# Editing a minibinder against a DUF4936 family protein

The target is a DUF4936 family protein from Undibacterium, or possibly one domain of it.

Target sequence: MDCYIYYKTTAEHESQVIACTKLLQQAVAETMGLQMRLQRRPEAGAGLLTWMEIYRDIPADFHSSLTKLINQHKLISLISGERHAEYFMDALVCA

Starting binder: MSEEEKVKKYASIIQKEFYELLREGKKEELLPLMDKYEDKIGPEITKGVLIELYVRAKKRGDEQMMSIARFLSFVLFDEEFTNMMKEIAKNH

The two are predicted to dock like this:
């Protein structure tokens, strides 16, 4: 099971988003043993940057654990609109 | 070809390619593939295609394809379009 977290920020917040997400990445690694990958689309659309946090092989308590970390995180204040989550089952590559 | 016919044509093509990529475990290639189609067919046809994919998936109970359509709609466009797509599907 993988989780994709996605949201938009203003271009002015790019460096703050990177800095805040680095701290979140450290907290996720320390509390859940997961490595988060941060990706950004290369071009802004309508003045907004689109960000994706990718988590692979998530534990059963991932949603509650991540919610606890993010509720107190400065990153929330940088997001334009809502922070979305979609959950994907892994396709079996060995098949 | 009418705009509606183009939407249905590309929705069928892209749906097949998406299922092939998913079968091969290549979900990270879905967004680049959709970007490539948007460059070819423009943003308005692409929006139509995403709505068509979402509506088809909802009718079939394909929760994974619905999630893909929501993700792509938000990432390629915005939350307003994504919400409109979901509202359109409620009327089908």

All structures and binding effects here are computed rather than measured, and they may be mistaken.

Variant 1. D35N and F71V change the binder's Asp35, which forms a salt bridge with target Arg41, and its Phe71, which lies against target Tyr4, Tyr6 and Met52. Owing to these edits, the predicted complex weakens. The binder no longer has a reliable placement. Asparagine lacks the charge and valine lacks the ring's reach, so either could be responsible. The starting binder remains the working design.

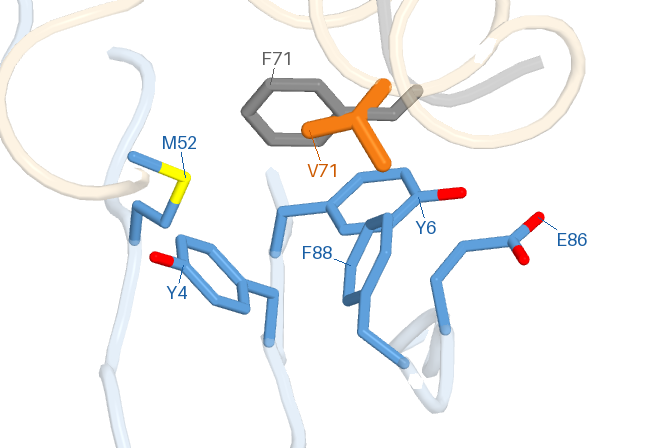
F71V is shown near target Tyr4, Tyr6 and Met52, with the old side chain gray, the new one orange and target residues blue. Dashes in these pictures mark polar contacts in a single prediction; the text goes by what most predictions agree on, which may be fewer bonds.

Variant 2. I68F replaces an isoleucine in binder helix 4 that rests on target Phe88. Note: this edit is expected to strengthen the complex greatly. Phe68 meets the same residue, probably offering its ring a broader surface. Elsewhere, binder Leu31 reaches target Arg41 and binder Gln64 hydrogen-bonds to the backbone of target Tyr87, while binder Lys27 loses its salt bridge to target Asp90. I68F enters the working design.

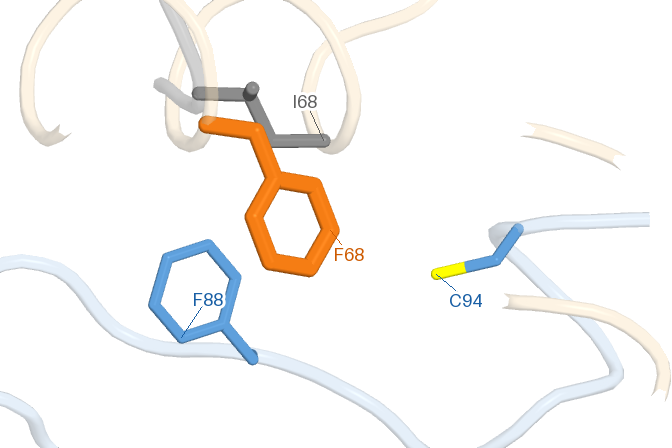
I68F is shown with target Phe88 and Cys94.

Variant 3. R23L changes a helix 1 arginine with no lasting target contact, and F71Y adds a hydroxyl to the ring against target Tyr4, Tyr6 and Met52. With the binder so altered, its predicted grip tightens. Tyr71 keeps those partners and Leu23 grazes target Leu92, although binder Leu31 leaves target Met52 and the Gln64 hydrogen bond disappears. A nonpolar residue may suit the neighborhood of Leu92, but the credit cannot be divided between the edits. Both are carried forward.

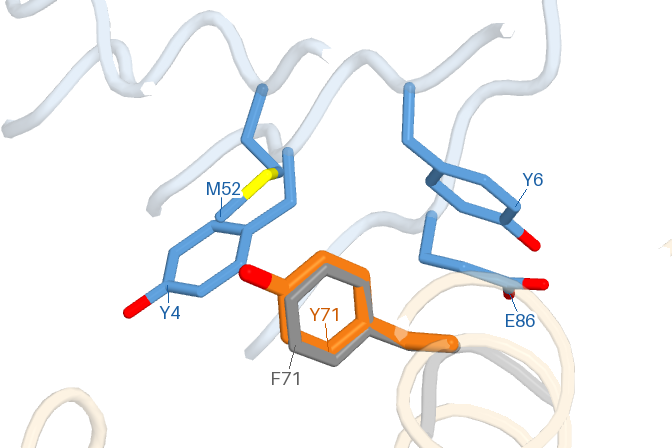
F71Y is shown with target Tyr4, Tyr6, Met52 and Glu86.

Variant 4. K27H and E38Y both fall in binder helix 2. Lys27 forms a salt bridge with target Asp2, leans on Phe88 and hydrogen-bonds to the backbone of Met89 and Asp90, whereas Glu38 has no regular partner on the target. This form of the binder is predicted to grip much less tightly. His27 hydrogen-bonds to target Asp2 and touches Tyr4 but gives up the lysine's other contacts, which may account for some of the loss. Tyr38 finds no stable contact. Neither edit is kept.

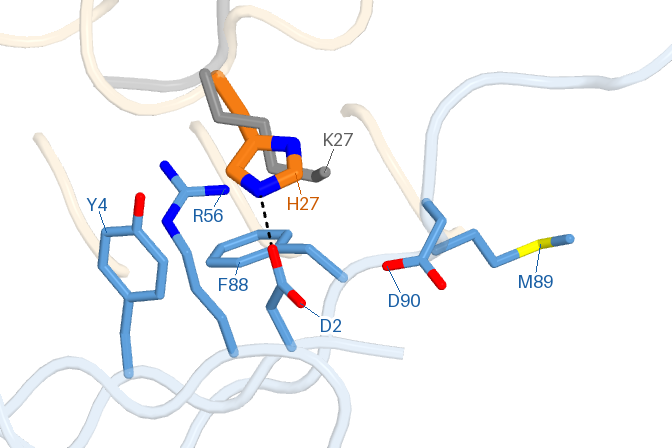
K27H is shown with target Asp2, Tyr4, Phe88, Met89 and Asp90.

Variant 5. K27H now comes alone, replacing the lysine that links target Asp2, Phe88, Met89 and Asp90. Owing to this edit, the modelled complex weakens. His27 touches and hydrogen-bonds to target Asp2 and Tyr4. Shorter and mostly uncharged, it apparently cannot cover the same ground in this setting. The milder loss suggests that E38Y did harm in variant 4, for reasons the contacts do not reveal. The working design keeps Lys27.

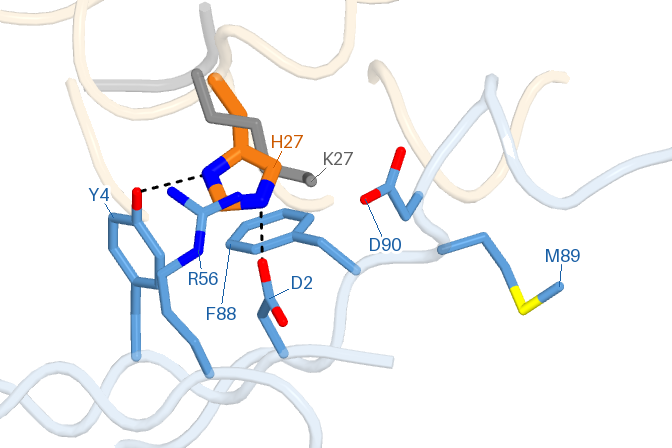
K27H is shown among target Asp2, Tyr4, Arg56, Phe88, Met89 and Asp90.

Variant 6. L76M changes a leucine in binder helix 4 that only brushes target Arg41. Note: this edit is expected to leave the complex about as strong as before. Met76 brushes Arg41 too, and binder Val75 adds a contact with target Tyr6. At the rim of the interface, one flexible nonpolar side chain can plausibly stand in for another. The edit is not adopted.

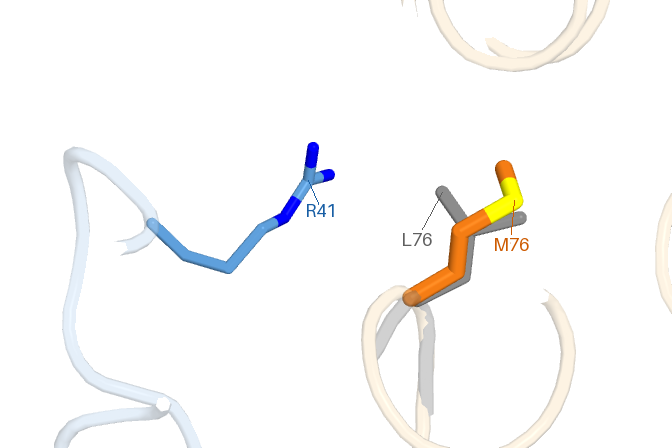
L76M is shown beside target Arg41.

Variant 7. E28I replaces the binder glutamate that pairs with target Arg37 and Arg56, and F68I restores the original isoleucine opposite target Phe88. These changes loosen the predicted grip sharply. No dependable arrangement of the complex emerges. Reversing the gain of variant 2 probably contributes, and isoleucine cannot form the glutamate's salt bridges, but the shares are unknown. The working design stands.

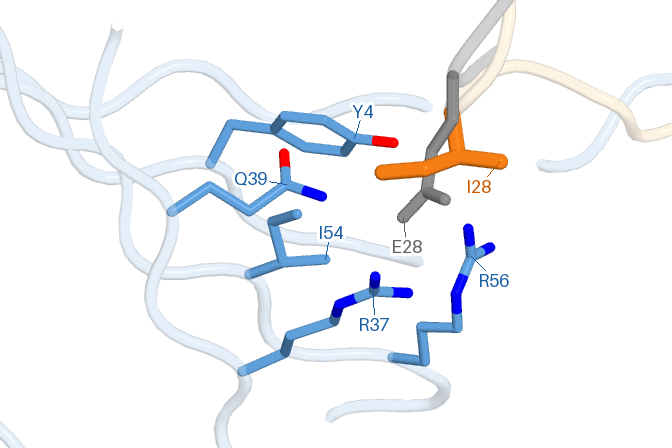
E28I is shown near target Tyr4, Arg37 and Arg56.

Variant 8. L31I and D35S alter two binder residues that meet target Arg41, the leucine by packing and the aspartate through a salt bridge. The resulting binder is predicted to grip far less tightly. Ile31 only skims target Arg41 and Met52, Ser35 hardly reaches Arg41, and binder Val75 now lies against that arginine. Arginine offers both a charged tip and a nonpolar stem, and loosening the hold on it at both positions probably explains the loss. Both edits are dropped.

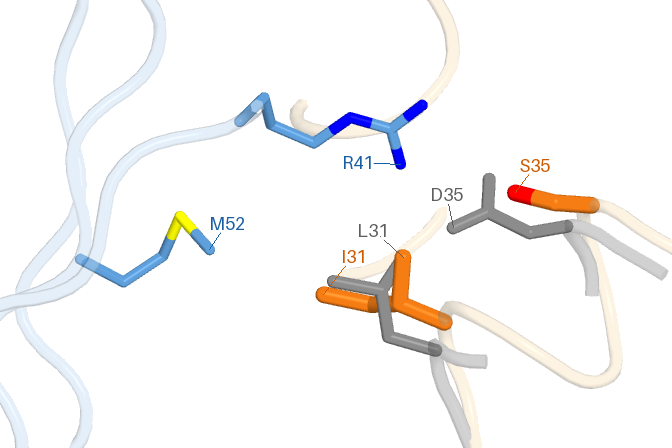
L31I and D35S are shown with target Arg41 and Met52.

Variant 9. L76Y puts an aromatic ring in place of the binder leucine at the edge of target Arg41. Owing to this edit, the computed complex weakens greatly. Tyr76 does press against Arg41, but other contacts rearrange: binder Leu31 trades Arg41 for target Tyr4, binder Val75 trades target Thr50 for Arg41, and binder Phe68 leaves target Phe88. Since methionine is tolerated here, the rigid bulk of tyrosine may be shifting the binder out of position. Leu76 stays.

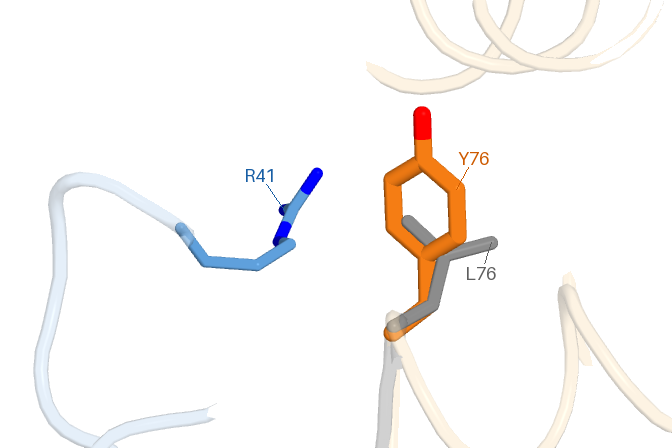
L76Y is shown beside target Arg41.

Variant 10. Y19F removes the hydroxyl from a binder tyrosine that grazes target Leu92, and D78E lengthens a binder loop aspartate that grazes target Lys8. Note: the pair is expected to weaken the complex severely. The binder's position becomes uncertain, which such light contacts do not explain. One possibility is that these residues help the binder hold its own shape. Neither edit is retained.

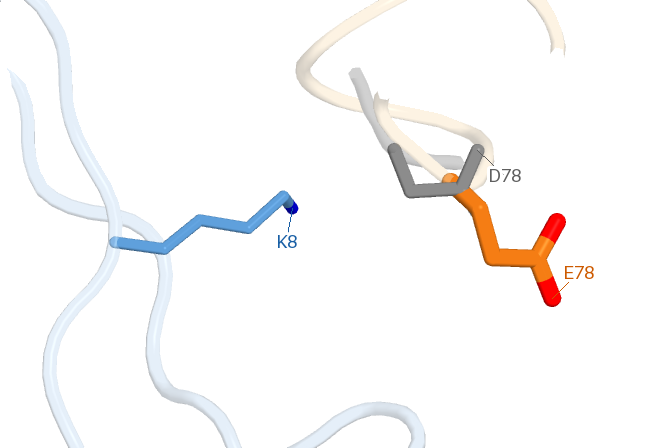
D78E is shown beside target Lys8.

Variant 11. F68Y adds a hydroxyl to the binder ring resting on target Phe88. With this alteration, the predicted grip stays much as it was. Tyr68 keeps that contact, binder Gln64 regains its hydrogen bond to the target Tyr87 backbone, and binder Val75 touches target Tyr6. The ring seems to be what matters, with the hydroxyl adding little. The working design keeps Phe68.

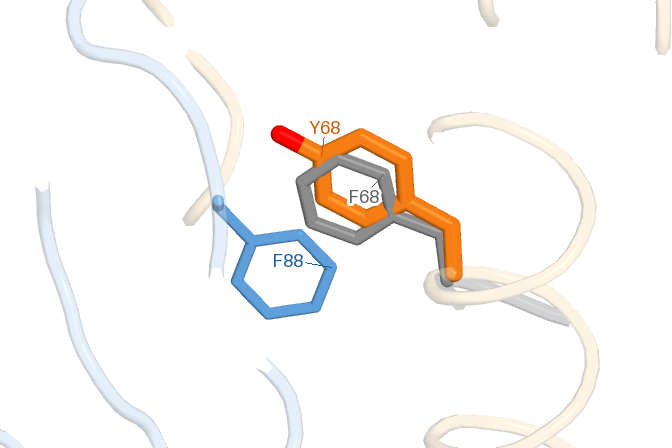
F68Y is shown with target Phe88.

Variant 12. V75A trims the binder valine that sits against target Thr50 and Met52. F77E changes the binder phenylalanine whose backbone hydrogen-bonds to target Lys8. This form is predicted to grip much less tightly, and it has no trustworthy placement. Alanine may leave a gap. Glutamate could in principle keep a backbone bond, so any harm from it may come through disturbing the end of helix 4. Both edits are set aside.

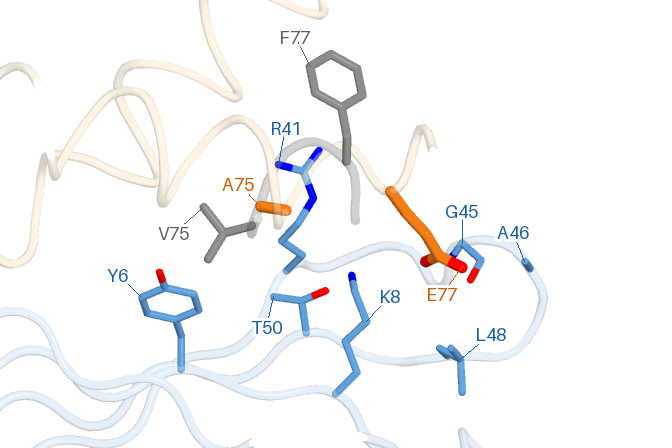
V75A and F77E are shown near target Tyr6, Lys8, Arg41 and Thr50.

Variant 13. K27M and D35M replace the binder residues that form salt bridges with target Asp2 and Arg41, respectively. Owing to these edits, the predicted complex weakens markedly. Met27 lies against target Tyr4 and Phe88 but makes none of the lysine's polar contacts. Met35 scarcely meets Arg41, and binder Leu31 loses it as well. Nonpolar bulk seems a poor substitute opposite these charges, though neither edit is isolated. The working design is unchanged.

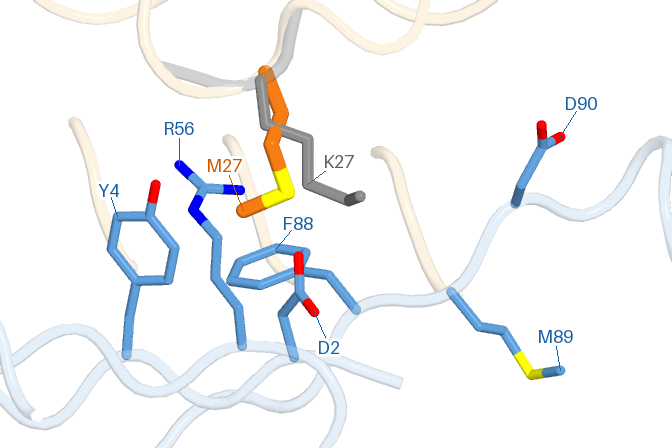
K27M is shown with target Asp2, Tyr4, Phe88, Met89 and Asp90.

Variant 14. K27H again replaces the lysine spanning target Asp2, Phe88, Met89 and Asp90, this time with L30F, at a binder leucine that has no persistent target contact. Note: this pair is expected to strengthen the complex. Phe30 settles against target Phe88, while binder Phe68 moves off it. His27 hydrogen-bonds to target Asp2 and the Met89 backbone and touches Tyr4 and Phe88. Binder Leu23 gains packing and a backbone-to-backbone hydrogen bond with target Leu92, and the binder's Glu28 backbone bonds to target Tyr4.

Because K27H alone is unfavorable, L30F makes the difference here, perhaps by seating helix 2 where histidine fits better. Whether Phe30 would help alongside Lys27 is untested. Both edits join the working design.

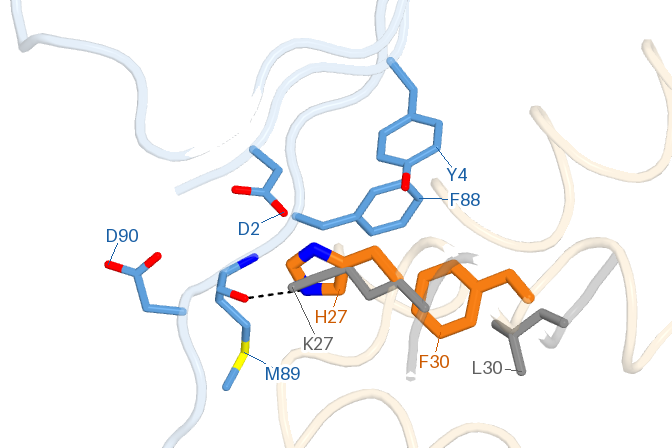
K27H and L30F are shown with target Asp2, Tyr4, Phe88 and Met89.

Variant 15. R70E reverses the charge of the binder arginine that lies along target Glu86 and forms a salt bridge with it. F77P puts proline where the binder backbone bonds to target Lys8. So altered, the binder has a far looser predicted grip, and its placement is unresolved. Glu70 would be likely to repel Glu86, while proline restricts the backbone and lacks an amide hydrogen. Either could be enough, and neither is kept.

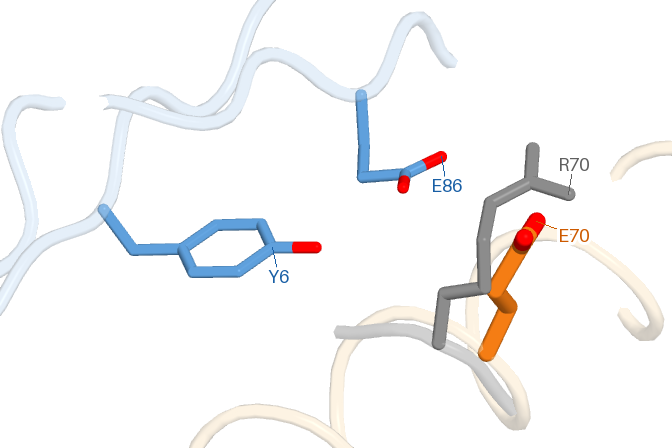
R70E is shown with target Tyr6 and Glu86.

Variant 16. Y71S removes the binder ring covering target Tyr4, Tyr6 and Met52, and F77R changes the residue whose backbone meets target Lys8. This form is predicted to grip far less tightly. No clear binding arrangement is found. Serine, like valine in variant 1, is probably too small for the patch, and arginine may be unwelcome near a lysine. The two effects cannot be separated, and the working design stands.

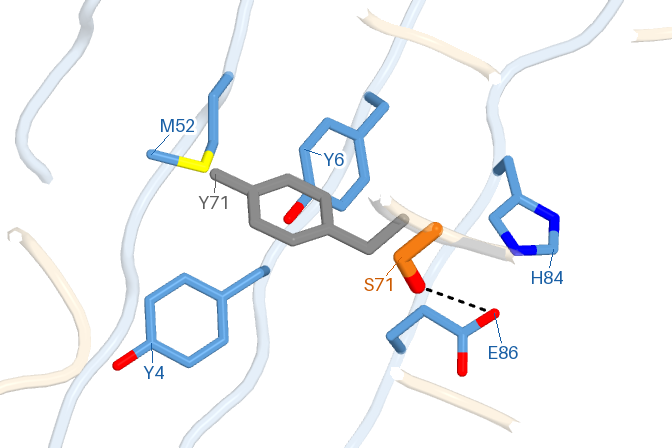
Y71S is shown with target Tyr4, Tyr6, Met52, His84 and Glu86.

Variant 17. F74L changes the binder phenylalanine that nestles among target Tyr6, Tyr7, Lys8 and His84, with a backbone hydrogen bond to Lys8. L76Y again replaces the leucine near target Arg41. Owing to these edits, the modelled complex weakens greatly, and the binder lacks a settled position. Leucine may fill the site poorly, but L76Y is already damaging alone, so the cost of F74L is unknown. Neither edit is adopted.

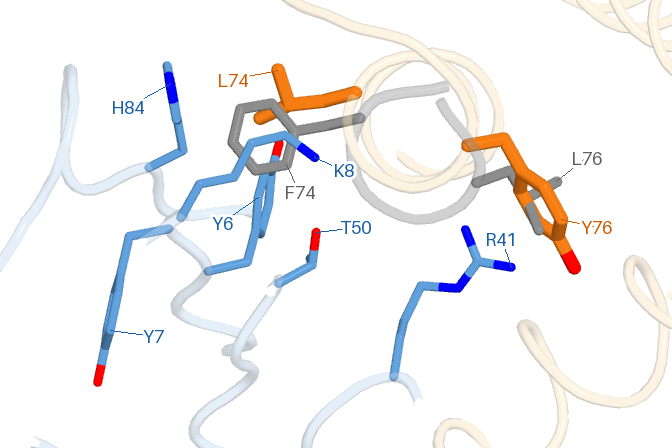
F74L and L76Y are shown near target Tyr6, Tyr7, Lys8, Arg41 and His84.

The best design overall is variant 14, carrying R23L, K27H, L30F, I68F and F71Y. It is predicted to bind far better than the starting binder, with a confidently modelled interface.

Final sequence: MSEEEKVKKYASIIQKEFYELLLEGKHEEFLPLMDKYEDKIGPEITKGVLIELYVRAKKRGDEQMMSFARYLSFVLFDEEFTNMMKEIAKNH

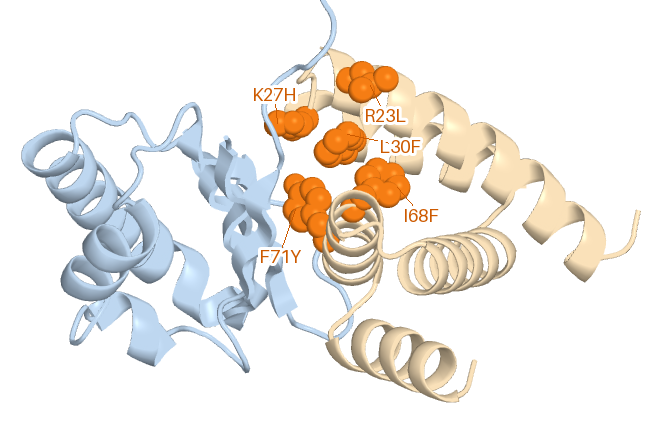
The final complex is shown with the target pale blue, the binder pale orange and the side chains that differ from the start as orange spheres.

Against this target, the predictions favor aromatic side chains over the exposed faces of its strands. Binder Tyr71 covers target Tyr4, Tyr6 and Met52, flanked by Phe74 near Lys8 and His84 and by Val75 at Thr50. Target Phe88 also seems to favor a ring: phenylalanine or tyrosine at binder position 68, and then Phe30, which takes over that contact when paired with His27. Binder Leu23 extends the interface to target Leu92 and Val93.

Around this core, the predictions favor complementary charges, with binder Glu28 facing target Arg56, Asp35 facing Arg41 with support from Leu31, and Arg70 facing Glu86. Position 27 appears to need a polar partner for target Asp2, either lysine or, alongside Phe30, histidine.

They disfavor tyrosine at binder position 76, where leucine or methionine serves, and His27 without Phe30. Shrinking positions 71, 74 or 75, removing the salt bridges and replacing Phe77 also look risky, although that evidence comes from paired edits.